The starting design was a nanobody (VHH) that sat against a largely helical patch of a heme iron utilization protein from Oceanospirillales, making contact mainly through CDR2. All structures and effects on binding described here were predicted by computation, and none was measured.

Target sequence: MQAYKAIHGDQAQGLLEILSRWGPLTTIVFSGGSVFEFKGAFPEGSVAEGFYNFGHSGSGGFQGHLNLKLVQSITFQDKPHRGKQSYAFVFRDKGHECIFKIFLGRDENGVLIPKQVEDFKEMQEQAMVFETEQMEQSNAR

Starting nanobody: QLQLVESGGGLVQAGGSMRLSCAASRNIEKDVVGWHRQAPGKQRELVAKIGTYFTNYADSVKGRFTISRDNTKNTVYLQMNSLKVEDTAVYYCAAQDHDTKKTYWGQGTQVTVSS

Here is the predicted structure of the unmutated complex.
């Protein structure tokens, strides 16, 4: 039996609204074998027509439209990245494939921001437990 | 030590509404609190939970049930609308203590939905 914790995709708007107040973060987008990296606060956004539309009223140069219907879950990544401890929210589609990631940020000295790490771990603790179909029935007790 | 006392259960017609309450013996603002249910012959299942960051619902109740809490009264509510016969179950309040991670359960309250 393997269980993992994730945020249900219908909570994606709420998560992004929270993250817009966290200050420094790093958003990673994968496209055709390339990797694009945006450093800075995640922009504020709003929902229209099934998309989370972010960054359009700001001056930060990072804006976009996240198709909320395609977000099945957000998983927690807790592992080293390029030799440094890192943490990320991984937005996943219905096939459990990565859509994009938001890594926790670092201060001017390159050190993880303690408040972000604390809140990340607390979110993970509170998140839903997901399992395979067979394991869901055994977990009711 | 956390004690939970459910109230509000009973008999209701299909299509009707009912509100369950769960009174806690202390402040539960930091805890993850929720409702589970167990129908005869079935496993206990999560209905809804509310924590610091997230509110989650079972797919079978989305749009019909609403969990909320009043931290000034140390109370969690489950508003159940558009009730169906398959919602018939014993409903249990549960809270996970933020510090110890131990889960505490109420004694349960029967909800019976008649056609």
């Amino acid at each position: 039996m393997q269980a993992y914790k994730a945020i249900h995709g219908d909570q994606a708007q709420g998560l992004l609204e929270i993250l817009s107040r966290w200050g420094p973060l790093t958003t990673i987008v994968f496209s055709g074998g390339s990797v694009f990296e945006f450093k800075g606060a995640f922009p504020e956004g709003s929902v229209a027509e099934g998309f989370y539309n972010f960054g359009h009223s700001g001056s930060g140069g990072f804006q976009g439209h996240l198709n909320l219907k395609l977000v099945q879950s957000i998983t927690f990544q807790d592992k080293p990245h390029r030799g440094k401890q890192s943490y990320a929210f991984v937005f996943r589609d219905k096939g459990h494939e990565c859509i994009f990631k938001i890594f926790l940020g670092r201060d001017e000295n390159g050190v993880l921001i303690p408040k972000q790490v604390e809140d990340f771990k607390e979110m993970q603790e509170q998140a839903m437990v997901f399992e395979t179909e067979q394991m869901e029935q055994s977990n009711a007790r | 030590q956390l004690q939970l006392v459910e109230s509000g259960g009973g008999l209701v017609q299909a299509g009707g509404s009912m509100r369950l309450s769960c009174a806690a013996s202390r402040n539960i603002e930091k805890d993850v609190v929720g409702w589970h249910r167990q129908a005869p012959g079935k496993q206990r299942e999560l209905v809804a939970k509310i924590g610091t960051y997230f509110t989650n619902y079972a797919d079978s109740v989305k749009g019909r049930f609403t969990i909320s809490r009043d931290n000034t009264k140390n109370t969690v509510y489950l508003q159940m609308n558009s009730l169906k016969v398959e919602d018939t179950a014993v409903y249990y309040c549960a809270a996970q203590d933020h510090d110890t991670k131990k889960t505490y359960w109420g004694q349960g309250t029967q909800v019976t939905v008649s056609s």

Residues are numbered sequentially along each chain, not by an antibody scheme. Binder Y53 and F54 lay against target I7, Q11, D119, E122 and M123, while binder V32, K49 and T52 gathered around target Q126. Binder T55 hydrogen-bonded through its backbone to target Q11, and framework K62 formed a salt bridge with target D10. All swaps were in the binder, and each variant was built on and compared with the incumbent, the best design up to that point.

## Variant 1: K49L/K101G

K49 had hydrogen-bonded to the backbone of target Q126 and rested on M128, while K101 in CDR3 lay against target E125. Computed binding fell sharply. The variant could not be placed reliably, perhaps because leucine has no side-chain hydrogen-bond donor and glycine offers almost no packing surface.

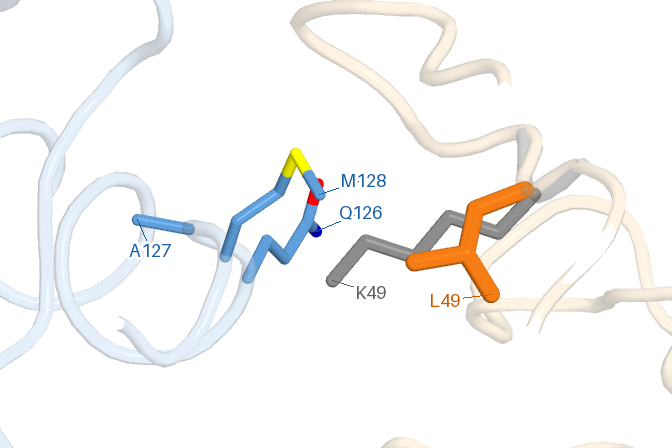
K49L overlaid on the earlier pose near target Q126, A127 and M128, with the old side chain gray, the new one orange and target residues blue. These views use one predicted model apiece and draw its polar contacts as dashes; the text follows the consensus of the predictions, so the two can differ.

## Variant 2: T52Q/Y53F/F54W

T52 and Y53 had hydrogen-bonded to target Q126 and D119, respectively, and F54 had touched target I7, Q11 and M123. The calculation strongly disfavored the combination and gave no dependable pose. The larger side chains at 52 and 54 may have crowded the site.

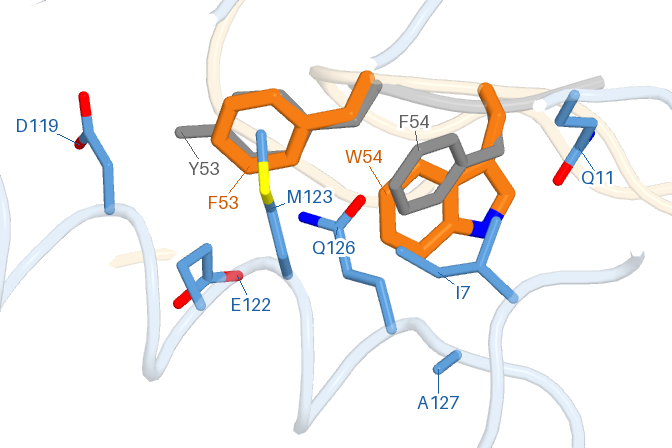
Y53F/F54W among target I7, Q11, D119, E122, M123 and Q126.

## Variant 3: Y53T/F54L

Both original rings had contacted target M123, with Y53 also reaching target E122 and F54 target I7. Computed binding dropped steeply, and no clear placement emerged. Threonine and leucine probably could not cover the surface that the aromatic pair had occupied.

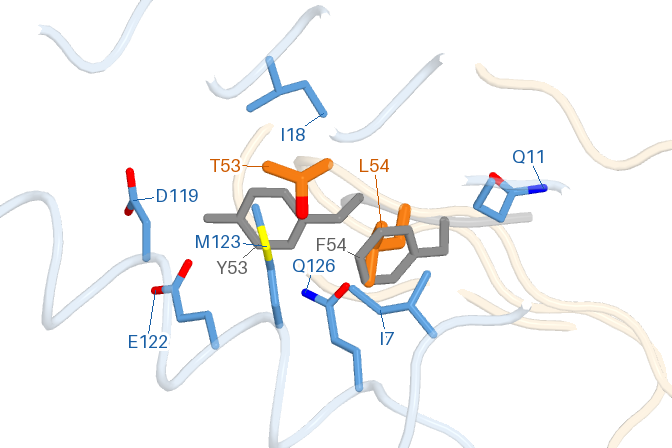
Y53T/F54L beside target I7, Q11, I18, E122 and M123.

## Variant 4: Y53F/H98S

Y53 had hydrogen-bonded to target D119 and, through its backbone, to Q126, whereas H98 in CDR3 only grazed target E122. Computed binding went up, and this variant became the incumbent.

F53 lost both hydrogen bonds but nestled against target I18, D119, E122 and M123. Binder F54 gained contact with target L15, and binder L46 with target M128, while S98 made no persistent contact. Removing the hydroxyl plausibly let the rings settle onto more hydrophobic surface, although a contribution from H98S could not be excluded.

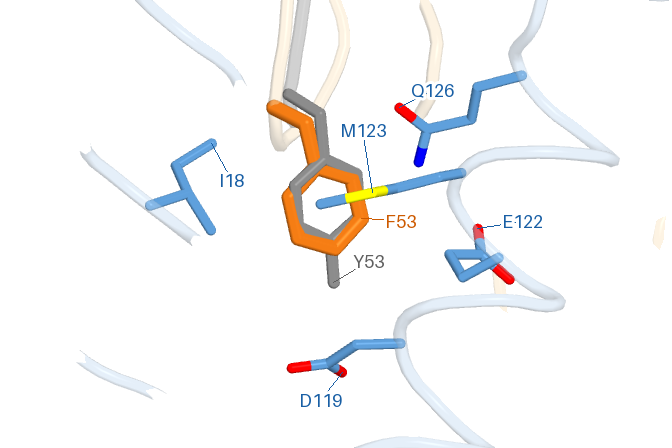
Y53F with target I18, D119, E122, M123 and Q126.

## Variant 5: T52A/F54H/T55R

In the new incumbent, F54 lay against target I7, Q11, L15, I18 and M123, flanked by hydrogen bonds from T52 to target Q126 and from the T55 backbone to target Q11. These swaps were heavily disfavored, leaving the pose uncertain. Histidine was probably too polar for the aliphatic patch, and alanine lacked the threonine hydroxyl.

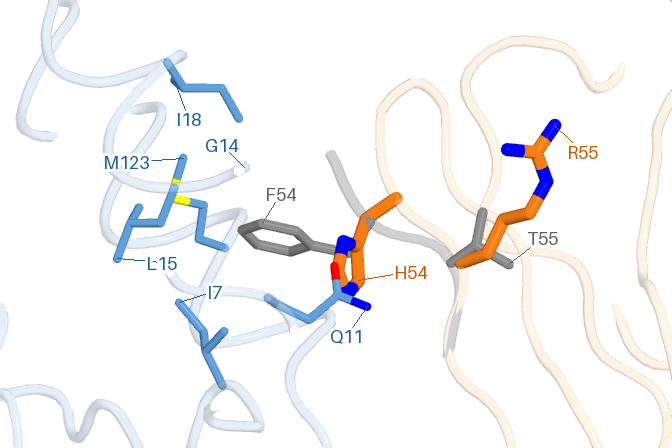
F54H/T55R overlaid on the earlier pose near target I7, Q11, L15, I18 and M123.

## Variant 6: D31E/T103I

Neither D31 in CDR1 nor T103 in CDR3 had touched the target consistently. Computed binding went down by a wide margin. The new residues made no lasting contact either, but the nanobody shifted and its L46 left target M128. The contacts did not explain so large a loss.

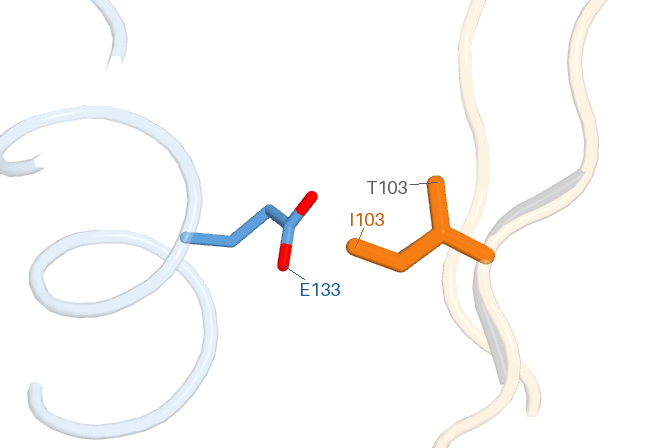
T103I near target E133, with the old binder overlaid on the new pose.

## Variant 7: G51Q/T52S

G51 had just brushed target Q126, which T52 held through both backbone and side chain. The pair was strongly disfavored and yielded no reliable complex. Since serine retains a hydroxyl, added bulk at 51 or loss of the threonine methyl may have disturbed the loop's shape.

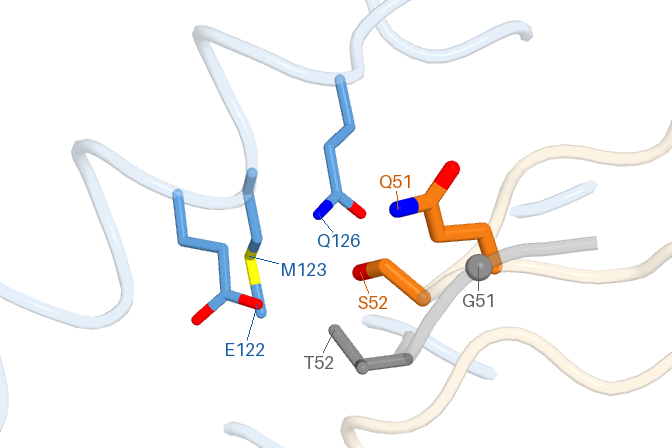
G51Q/T52S beside target E122, M123 and Q126.

## Variant 8: K49L/T52N/K101L

K49 and T52 had both hydrogen-bonded to target Q126, and K101 had formed a salt bridge with target E122. A large fall in computed binding followed, with no settled pose. Replacing two lysines with leucines likely suited this acidic surface poorly, and asparagine may not have reproduced threonine's bonding geometry.

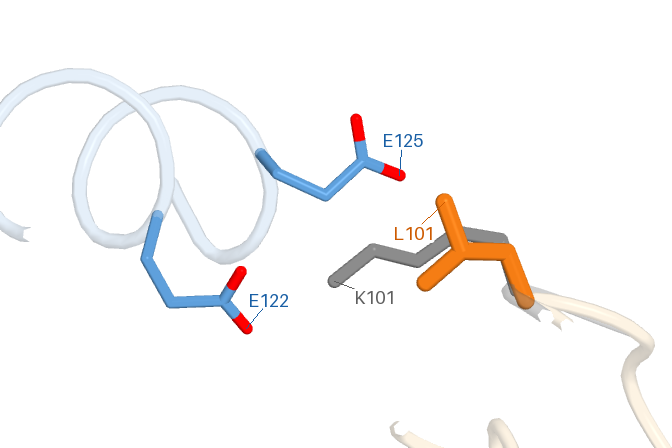
K101L overlaid on the earlier pose near target E122 and E125.

## Variant 9: G51I/N56G

G51 had been in marginal contact with target Q126, and N56 had leaned on target M128. The calculation put this variant far below the incumbent and could not position it with confidence. A branched residue at 51 might have strained CDR2, while glycine at 56 might have loosened it.

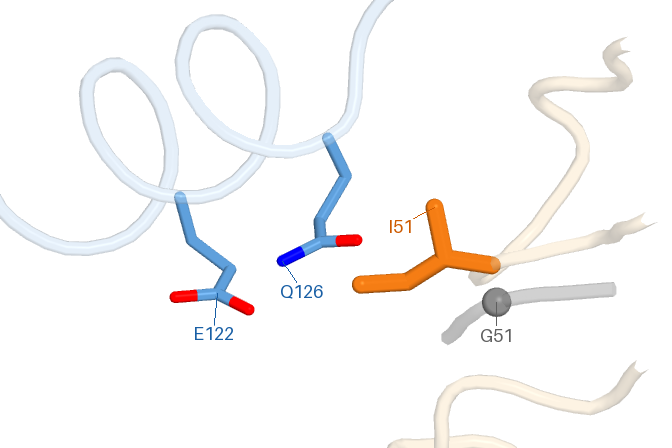
G51I beside target E122 and Q126.

## Variant 10: G51P/F53N

F53 had covered target I18, D119, E122 and M123, with G51 at the edge of target Q126. Computed binding was much lower, and the placement was unresolved. Asparagine was presumably a poor substitute for a hydrophobic ring, and proline may have restricted the backbone.

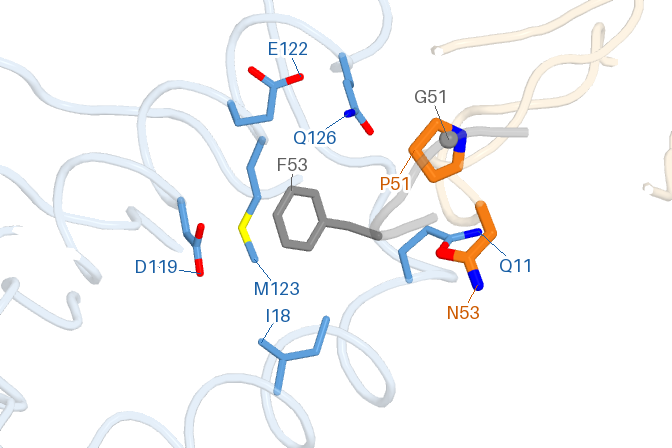
G51P/F53N overlaid on the earlier pose near target I18, D119, E122, M123 and Q126.

## Variant 11: T52V/N56Y/Q96Y

T52 had hydrogen-bonded to target Q126, N56 had touched target M128, and Q96 in CDR3 had scarcely reached target E125. Computed binding was essentially unchanged, so the incumbent stayed.

In a shifted pose, Y96 hydrogen-bonded to target E125 and lay against E125 and V129. Binder V32 also reached target V129, and binder H36 and L46 met target F130. However, V52 kept only the backbone hydrogen bond, Y56 found no stable partner, and contacts with target L15, D119 and M128 were lost. Gains and losses may have cancelled.

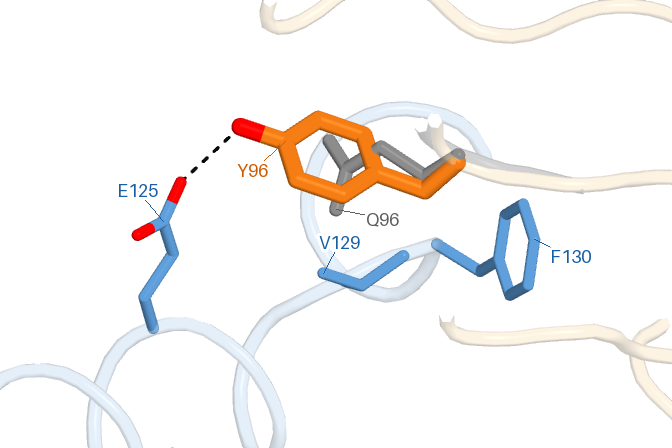
Q96Y near target E125, V129 and F130, with the old binder overlaid on the new pose.

## Variant 12: V32D/K49T/F53Y

V32 and K49 had both engaged target Q126, while F53 had spanned target I18, D119, E122 and M123. The variant was strongly disfavored, and no trustworthy pose was found. Adding an aspartate while removing a lysine could have increased repulsion from the acidic target helix.

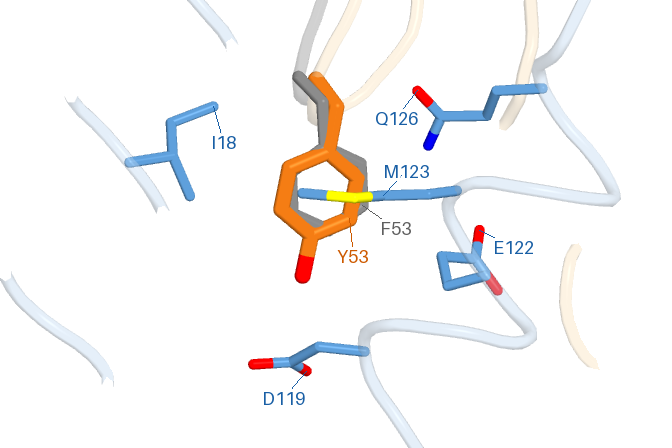
F53Y with target I18, D119, E122, M123 and Q126.

## Variant 13: T52V/N56G/Y57D

T52 had bonded to target Q126, and target M128 had been touched by N56 and, faintly, by Y57. Computed binding plunged, leaving no well-defined complex. Because valine at 52 had been tolerated in variant 11, the swaps at 56 and 57 were plausible causes, though the other swaps in that variant could have masked a cost.

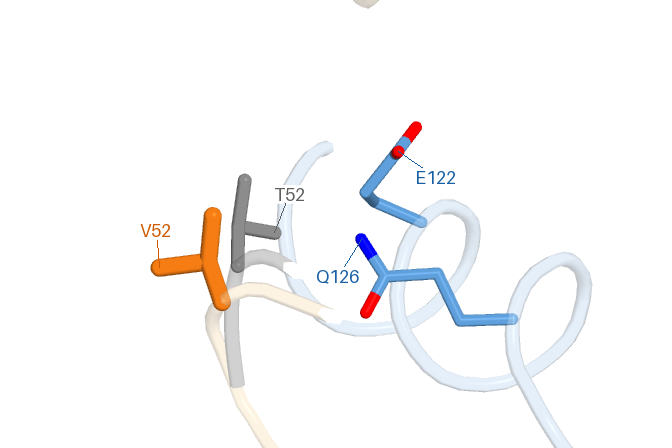
T52V beside target E122 and Q126.

## Variant 14: F53Y/F54D/K101E

The two phenylalanines had shared target I18 and M123, and K101 had paired with target E122. The calculation weighed heavily against these swaps and offered no firm placement. In the old pose, one new carboxylate would have faced hydrophobic residues and the other a glutamate, both probably at a cost.

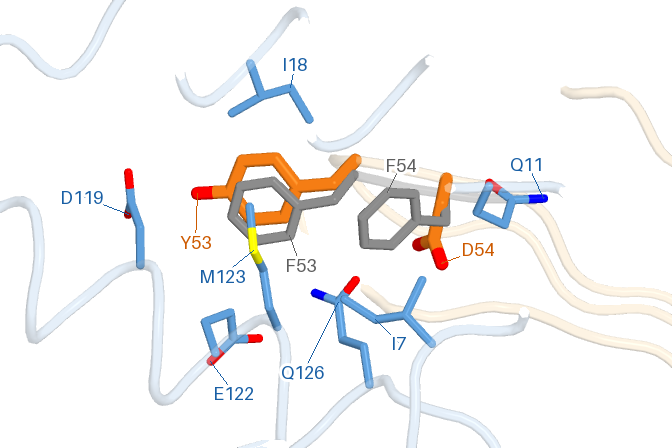
F53Y/F54D overlaid on the earlier pose near target I7, Q11, I18, D119, E122 and M123.

## Variant 15: F54S/Y57N

F54 had occupied the patch around target I7, L15 and I18, whereas Y57 had only skimmed target M128. Computed binding decreased greatly, and the pose became ambiguous. Loss of the ring at 54 was the simplest explanation, although Y57 might also have supported the loop.

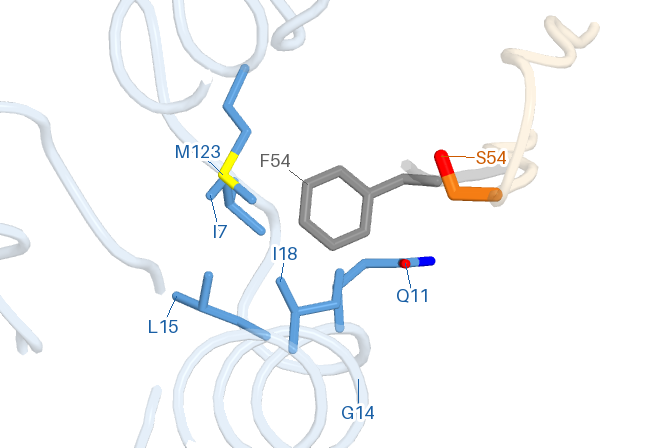
F54S overlaid on the earlier pose near target I7, Q11, L15, I18 and M123.

## Variant 16: V32I/F53Y

V32 had rested on target Q126, and F53 on target I18, D119, E122 and M123. Computed binding went down. I32 still touched target Q126, and Y53 regained a backbone hydrogen bond to it, but Y53 left target I18 and D119, and F54 left target L15. This roughly reversed variant 4, suggesting that the hydroxyl hindered hydrophobic packing, though V32I was not tested alone.

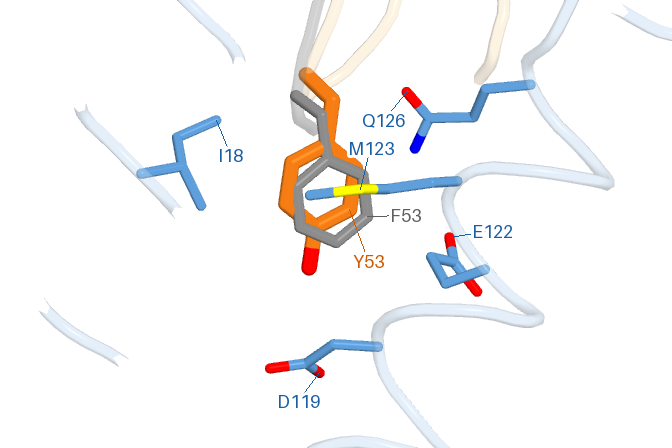
F53Y among target I18, D119, E122, M123 and Q126.

## Variant 17: E29D/Q96Y/T103I

E29 in CDR1 and T103 had made no regular target contact, and Q96 had lightly touched target E125. The calculation strongly favored this variant, which became the incumbent.

The pose shifted, with Y96 hydrogen-bonding to target E125 and lying against E125 and V129. I103 met target F130, as did binder V32 and H36, and V32 also reached target V129. D29 had no steady partner. Binder L46 and N56 left target M128, and the K101 salt bridge to target E122 was lost.

A hydrophobic cluster around target V129 and F130 probably outweighed those losses. Q96Y and T103I had each appeared earlier in variants that brought no gain, so they may have worked together here, but no swap was isolated.

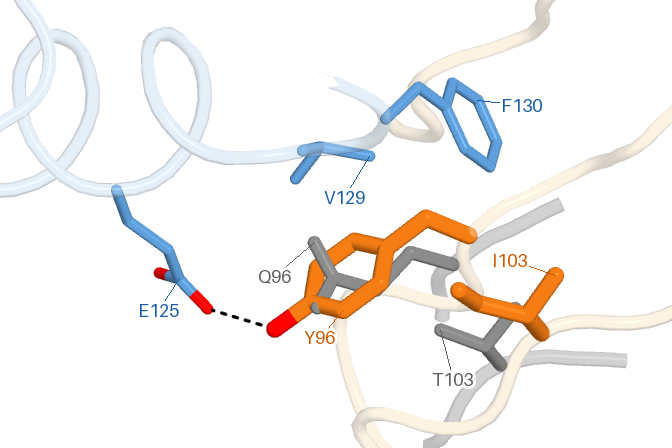
Q96Y/T103I with target E125, V129 and F130.

## Variant 18: G51S/F54D/T55S

G51 had bordered target Q126, F54 had covered target I7, Q11, L15, I18 and M123, and the T55 backbone had bonded to target Q11. Computed binding fell far below that of the incumbent.

S51 lay against target Q126, but D54 retained only target Q11, which S55 hardly reached. Binder F53 traded target I18 and D119 for I7 and Q126, and binder T52 lost a hydrogen bond to target E122. A small, charged residue at 54 likely left the hydrophobic patch poorly covered.

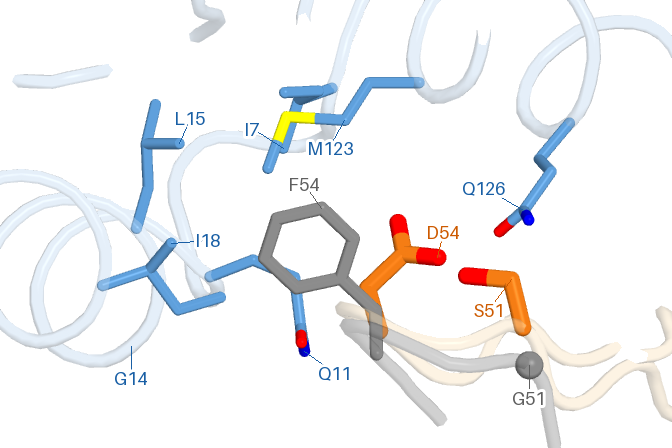
G51S/F54D near target I7, Q11, L15, I18, M123 and Q126.

## The resulting design and the target's preferences

The best design was variant 17, which carried E29D/Y53F/Q96Y/H98S/T103I relative to the start. Its computed binding was far higher, and its interface was predicted with confidence.

Final nanobody: QLQLVESGGGLVQAGGSMRLSCAASRNIDKDVVGWHRQAPGKQRELVAKIGTFFTNYADSVKGRFTISRDNTKNTVYLQMNSLKVEDTAVYYCAAYDSDTKKIYWGQGTQVTVSS

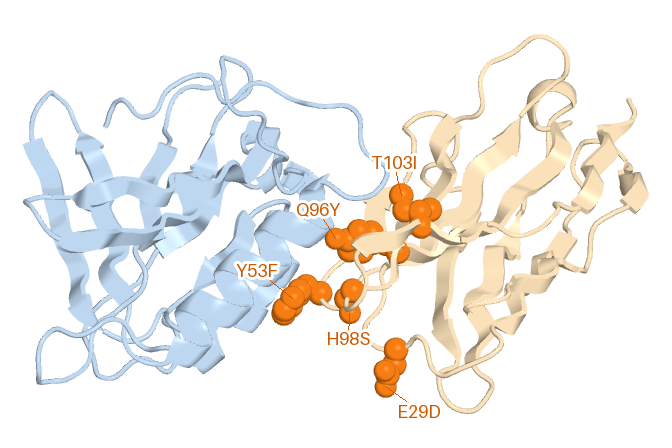
The whole final complex, with the target pale blue, the binder pale orange and side chains that differ from the start as orange spheres.

The predictions favored a binder that covered two hydrophobic areas. At the first, formed by target I7, L15, I18 and M123, they preferred phenylalanine at both binder positions 53 and 54. At the second, target V129 and F130, they favored tyrosine at 96 together with isoleucine at 103, supported by binder V32, H36, L46 and A94.

Polar contacts completed the favored interface. Binder T52 hydrogen-bonded to target E122 and Q126, and the T55 backbone to target Q11. Binder K49 bonded to the target backbone at Q126, A127 and V129, and lysines 49, 62 and 101 paired with target E131, D10 and E125, respectively.

The calculation disfavored variants that put small or polar residues at 53 or 54, restored tyrosine at 53, replaced G51, removed K49 or K101, or added acidic residues at the interface. Because swaps always came in groups, these preferences were inferred from combinations. Overall, the predictions favored keeping glycine and threonine ahead of the two CDR2 phenylalanines, surrounding target F130 with nonpolar surface, and facing the target's carboxylates with lysines and hydroxyl groups.